The target is a DUF317 domain-containing protein, possibly a single domain of it.

Target sequence: MSWASWTTSGVFAGTGGVRTEEAGILSGDLTVHTTWSDGQASVAVQYSGSSDWFTLAGSPVPCPSEEESRAFHQSVVEAVRAGAGATVPPDGTAPAAPPTPAS

Starting nanobody (VHH), numbered sequentially rather than by an antibody scheme: DVQLVESGGGVVQPGGSLRLSCVASGYAVSDLQHGWYRQAPGKEREKVAHILFSDRILYADSAKGRFTISRDESKNTVYLQMNSLRPEDTAAYYCRAEDFEEGKIYWGQGTLVTVSS

Every structure here is predicted, and each effect comes from comparing modelled interfaces, not from measurement.

The first mutant carries Phe100→Pro in the binder's CDR3, where the phenylalanine packs against the target's Ala44, Trp53 and Phe54. It ranks worse than the starting design, which remains the template. Proline reaches only Trp53, and the binder's Glu102 loses touch with target Trp3. The smaller ring probably leaves too much of this hydrophobic patch uncovered.

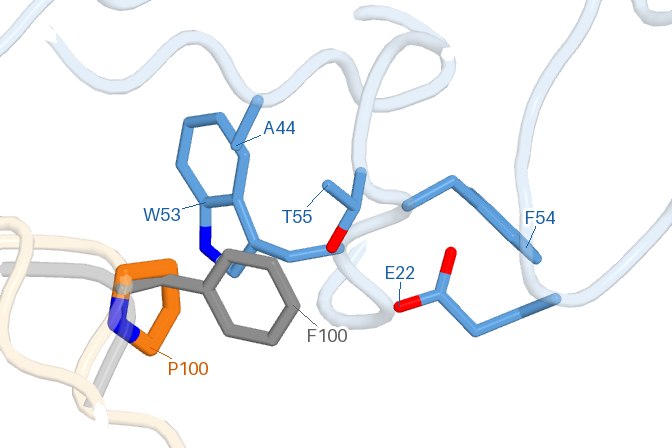
Phe100→Pro near target Ala44, Trp53 and Phe54, with the old side chain gray, the new one orange and target residues blue. The close-ups each come from a single predicted structure, whose polar contacts are dashed; the discussion ignores those that don't recur across predictions.

Ile105→Tyr changes a CDR3 residue that has no steady contact with the target. The calculation disfavors it, and the template stays. The mutant has no reliable modelled pose, so contacts cannot explain the result.

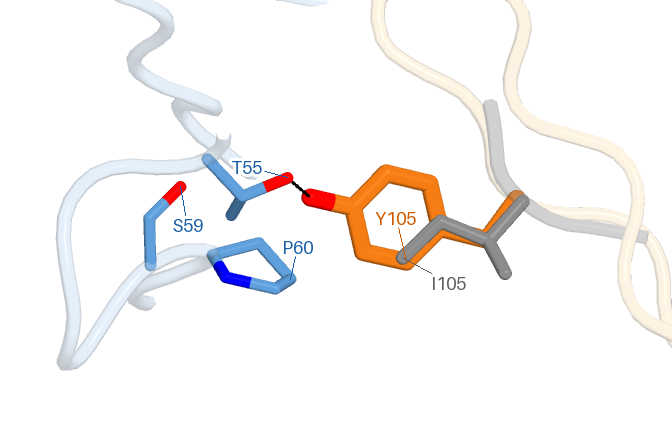
Ile105→Tyr with target Thr55, Ser59 and Pro60.

In CDR2, Leu58→Lys replaces a side chain resting on the target's Glu22 and Ala23. This mutant ranks far lower and is set aside. No convincing pose emerges. Despite the nearby glutamate, the site may need nonpolar packing more than a complementary charge.

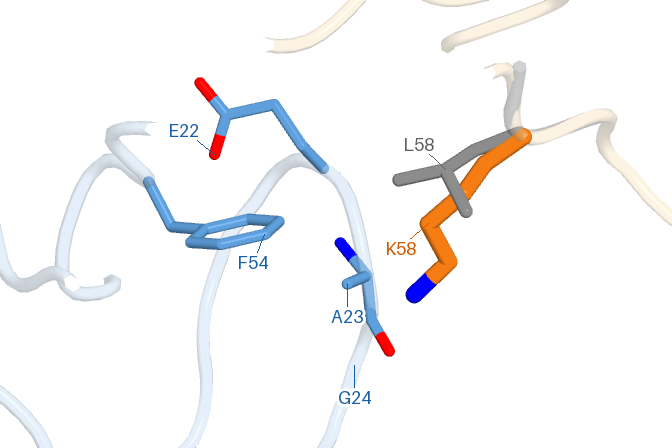
Leu58→Lys, laid onto the template's pose, near target Glu22 and Ala23.

Glu98→Trp alters a CDR3 glutamate that hydrogen-bonds to target Thr55 and lies close to the like charge of target Glu22. The edit is favored by the calculation, and the mutant becomes the template. Trp98 packs on the target's Ala44, Trp53, Phe54 and Thr55, and the backbone of binder Glu101 gains a hydrogen bond to target His33. Binder Arg96 gives up its bond to Thr55, and Phe100 no longer touches target Phe54. Covering the hydrophobic patch with an indole and removing a charge repulsion probably outweigh those losses.

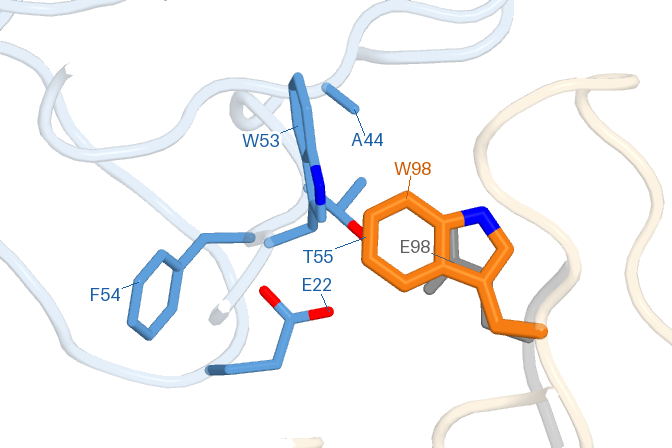
Glu98→Trp among target Glu22, Ala44, Trp53, Phe54 and Thr55.

Phe100→Pro and Ile105→Tyr now come together on the Trp98 template. Here Phe100 packs on target Trp53 and makes a backbone hydrogen bond to target Thr35, while Ile105 still lacks a steady partner. The pair ranks higher, and both edits are carried forward. Pro100 keeps the Trp53 contact, and Tyr105 hydrogen-bonds to target Thr55. Each edit was disfavored alone on the starting design, so context matters: Trp98 may have made the large ring at 100 dispensable. Neither edit can be credited separately.

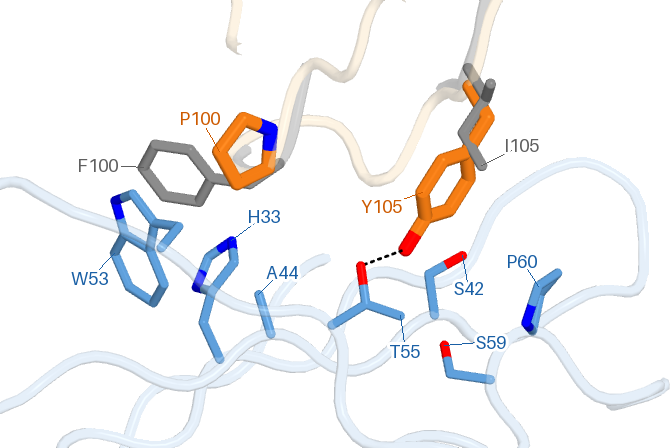
Phe100→Pro and Ile105→Tyr with target His33, Ser42, Ala44, Trp53 and Thr55.

Two CDR2 edits follow, Phe53→Val and Arg56→Ser. The binder's Phe53 packs on target Ser51 and Trp53 and bonds through its backbone to target Asp52, whereas Arg56 only grazes target Asp52 and Phe54. The mutant is expected to reduce affinity sharply and is dropped. Both new residues merely brush Asp52, although binder Gln33 picks up a contact with target Glu22. Lost aromatic packing is a plausible cause, but the two edits are not separated.

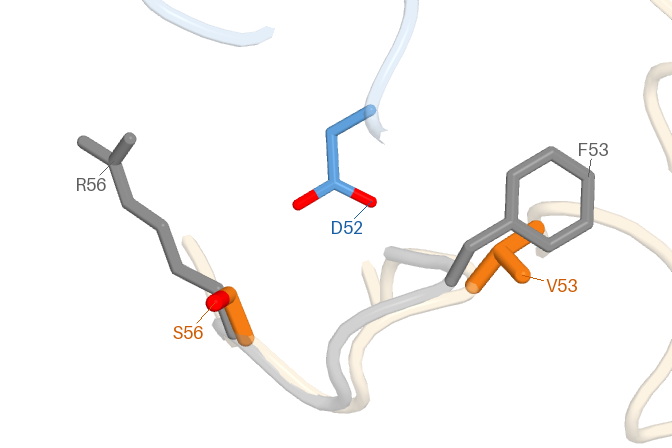
Phe53→Val and Arg56→Ser near target Asp52, with the old binder laid onto the new pose.

Leu58→Ile revisits the CDR2 residue lying against target Glu22 and Ala23. The ranking is essentially unchanged, and the template keeps leucine. Isoleucine covers the same two residues, which suggests that nonpolar character matters more here than exact branching.

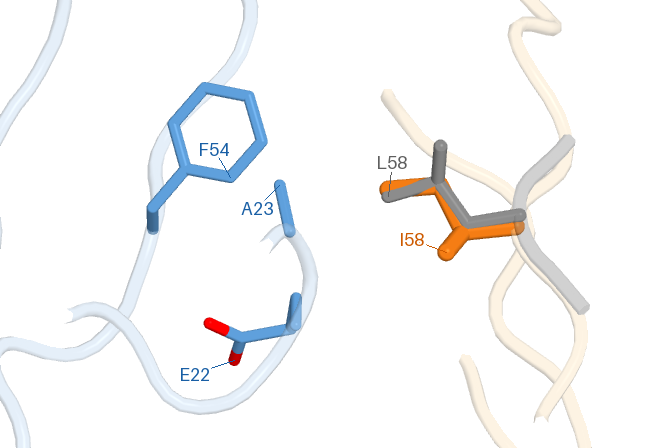
Leu58→Ile beside target Glu22, Ala23 and Phe54.

The next mutant combines Arg96→Phe and Gly103→Leu in CDR3. In the template, Arg96 forms salt bridges with target Glu21 and Glu22, and the Gly103 backbone hydrogen-bonds to target Ser42. The calculation strongly disfavors the pair, so neither is kept. The model finds no dependable pose. Phenylalanine cannot pair with the acids, and leucine may crowd a close backbone approach, so either edit could be responsible.

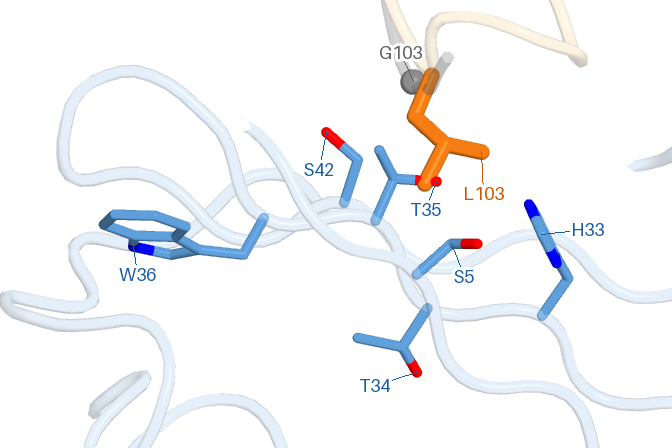
Gly103→Leu, laid onto the template's pose, near target His33, Thr35 and Ser42.

Leu52→Glu in CDR2 is paired with Pro100→Asp in CDR3. The leucine packs on target Asp52 and Phe54, and the proline on target Trp53. This mutant ranks much worse, leaving the template as it is. Its placement on the target is uncertain. Both edits put acids against aromatic surface, one of them also beside an aspartate, which is probably costly, though their shares are unknown.

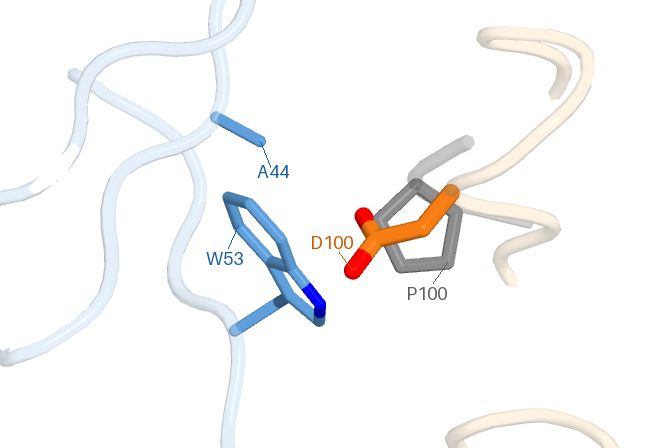
Pro100→Asp, laid onto the template's pose, near target Ala44 and Trp53.

Glu102→Leu changes the CDR3 residue that leans on target Trp3. It is expected to enhance affinity and joins the template. Leu102 still packs on Trp3 and adds a backbone hydrogen bond to it, while binder Glu101 loses its backbone bond to target Thr35. A nonpolar side chain is likely a better partner for the indole than a carboxylate.

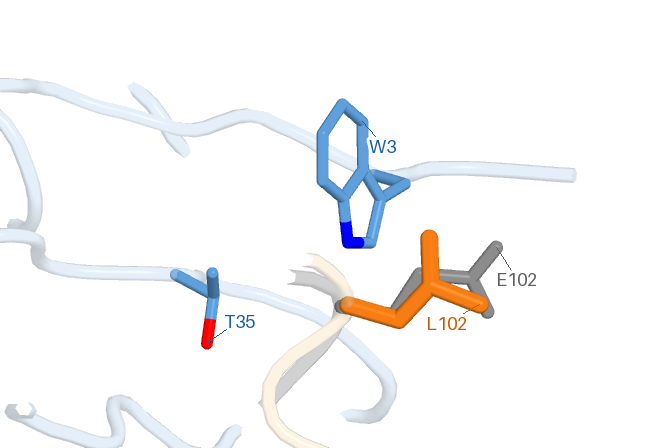
Glu102→Leu with target Trp3 and Thr35.

Arg96→Leu, on its own, replaces the CDR3 arginine that bridges to target Glu21 and Glu22. The mutant ranks far lower, and arginine stays. No trustworthy pose is predicted. With this edit isolated, the likely reading is that the acidic loop needs a positive partner at 96, which also fits the earlier mutant containing Phe96.

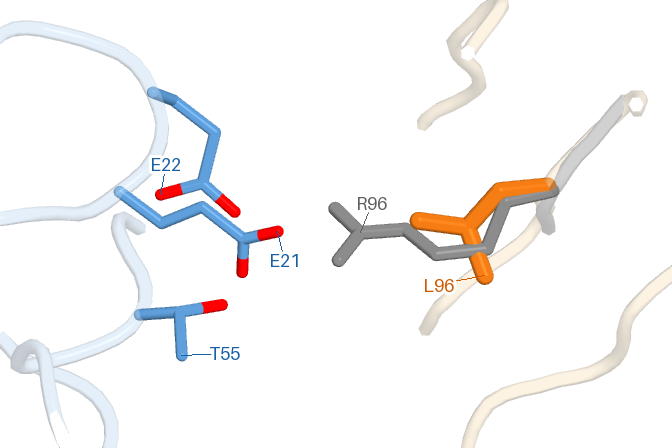
Arg96→Leu, laid onto the template's pose, near target Glu21, Glu22 and Thr55.

Tyr105→Phe removes the hydroxyl from a CDR3 residue that hydrogen-bonds to target Thr55. The calculation shows no real preference, so tyrosine is retained. Phe105 makes only glancing contact with target Ser42 and Thr55. The hydrogen bond therefore seems to contribute little.

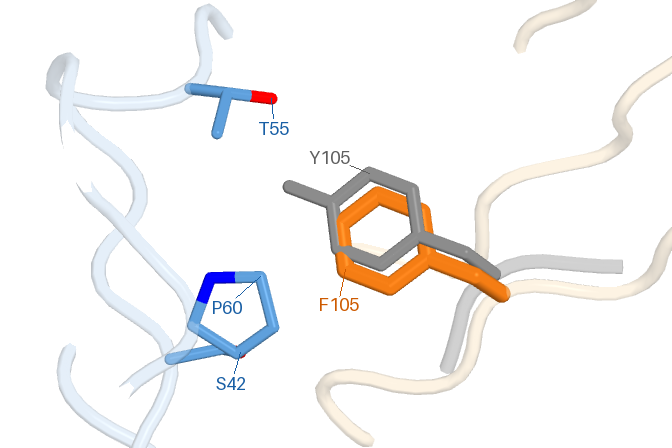
Tyr105→Phe near target Ser42, Thr55 and Pro60.

Arg56→Asn shortens the CDR2 side chain that skims target Asp52 and Phe54. The mutant ranks level with the template and is not adopted. Asn56 just reaches Asp52. The position appears peripheral, which points toward Phe53→Val as the costly edit in the earlier pair, although serine at 56 has not been tested alone.

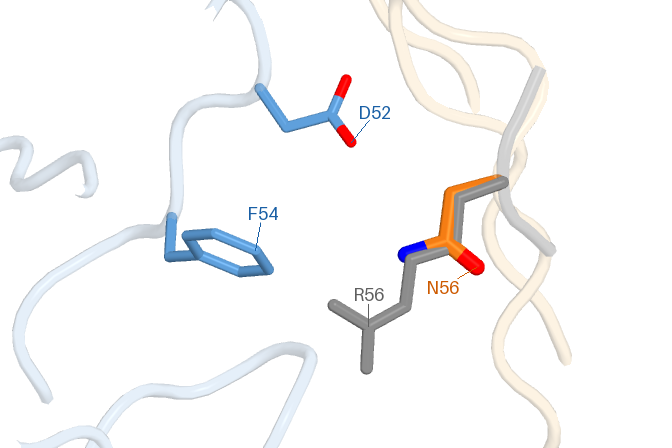
Arg56→Asn beside target Asp52 and Phe54.

Phe53→Trp enlarges the CDR2 ring that packs on target Ser51 and Trp53, at a position whose backbone bonds to target Asp52. A large drop in affinity is predicted, and phenylalanine stays. The new tryptophan keeps the backbone bond and the contact with target Trp53 but loses Ser51, and the binder's framework Tyr37 stops packing on target Glu21. The bulkier ring may shift the whole binder. Together with the valine mutant, this suggests a site sized for phenylalanine.

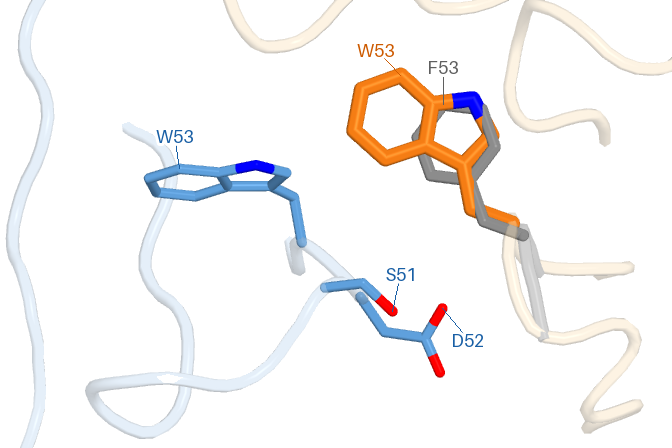
Phe53→Trp near target Ser51, Asp52 and Trp53, with the old binder laid onto the new pose.

In CDR3, Lys104→His replaces a lysine that hydrogen-bonds to target Ser37 and forms a salt bridge with target Asp38. The ranking hardly moves, and the template is unchanged. His104 retains only a faint contact with Ser37. The lost interactions may be worth little because water competes for them.

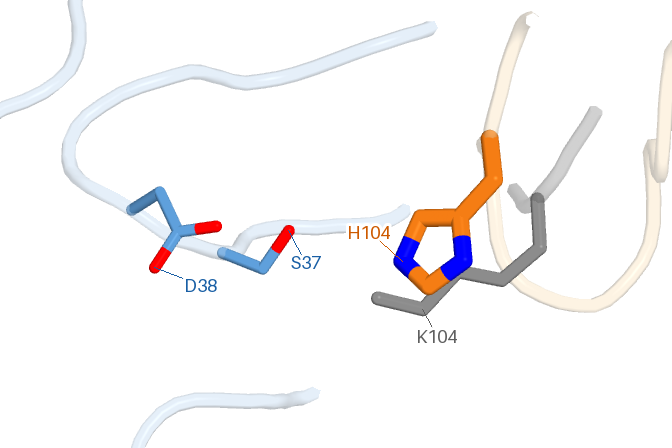
Lys104→His with target Ser37 and Asp38.

Leu58→Glu and Pro100→Gly alter the CDR2 contact with target Glu22 and Ala23 and the CDR3 contact with target Trp53. The pair is heavily disfavored and is not carried forward. Glu58 still packs on the same residues, but Gly100 only brushes target His33, Thr35, Ala44 and Trp53. Binder Leu102 loses its backbone bond to target Trp3, while binder Arg56 gains packing on target Phe54 and Glu101 regains its bond to target Thr35. An acid beside Glu22 and a looser CDR3 could each contribute.

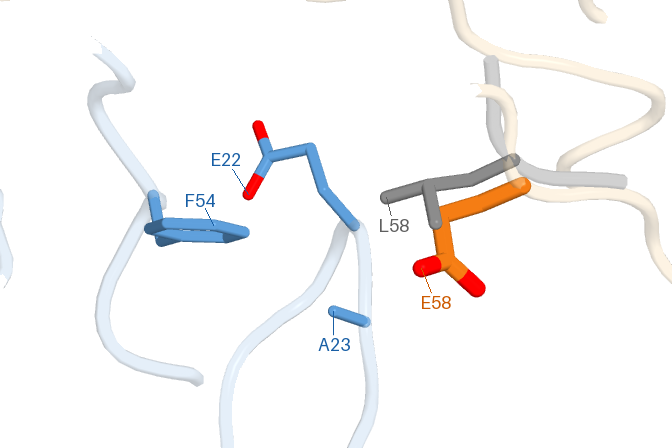
Leu58→Glu near target Glu22, Ala23 and Phe54.

The best design overall carries Glu98→Trp, Phe100→Pro, Glu102→Leu and Ile105→Tyr. It ranks far higher than the starting nanobody, and its interface is predicted with confidence.

Final sequence: DVQLVESGGGVVQPGGSLRLSCVASGYAVSDLQHGWYRQAPGKEREKVAHILFSDRILYADSAKGRFTISRDESKNTVYLQMNSLRPEDTAAYYCRAWDPELGKYYWGQGTLVTVSS

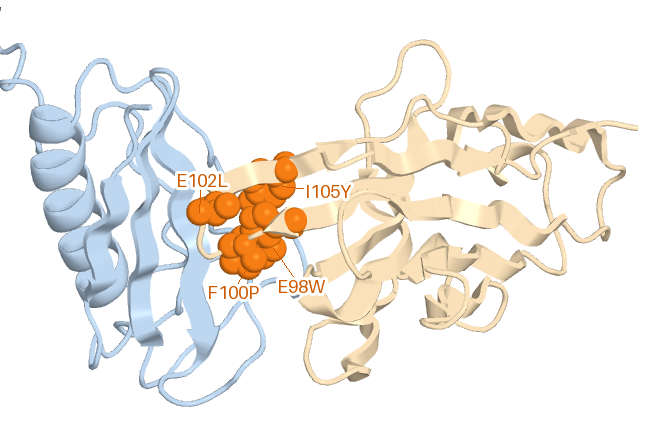
The whole final complex, with the target pale blue, the binder pale orange and the side chains that differ from the start as orange spheres.

The predictions favor a binder that covers the target's aromatic residues with well-fitted nonpolar side chains. That means tryptophan at binder position 98 over target Ala44, Trp53, Phe54 and Thr55, leucine at 102 against target Trp3, and phenylalanine at 53 against target Ser51 and Trp53. Proline at 100 with an aromatic residue at 105 is favored in the presence of Trp98. The binder's Leu52, Gln33 and Ser54 also engage the target's Asp52–Phe54 stretch, though none was varied alone.

At the target's acidic Glu21–Glu22 loop, the predictions favor arginine at binder position 96 and leucine or isoleucine at 58, alongside untested contacts from Tyr37, Lys47 and His50. Positions 56 and 104 and the hydroxyl of Tyr105 appear to matter less. The changes to avoid are a nonpolar residue at 96, lysine at 58, tryptophan at 53 and a return to glutamate at 98 or 102. Acids at 52, 58 or 100, valine at 53, glycine at 100 and leucine at 103 are also suspect, although each was disfavored only as part of a pair.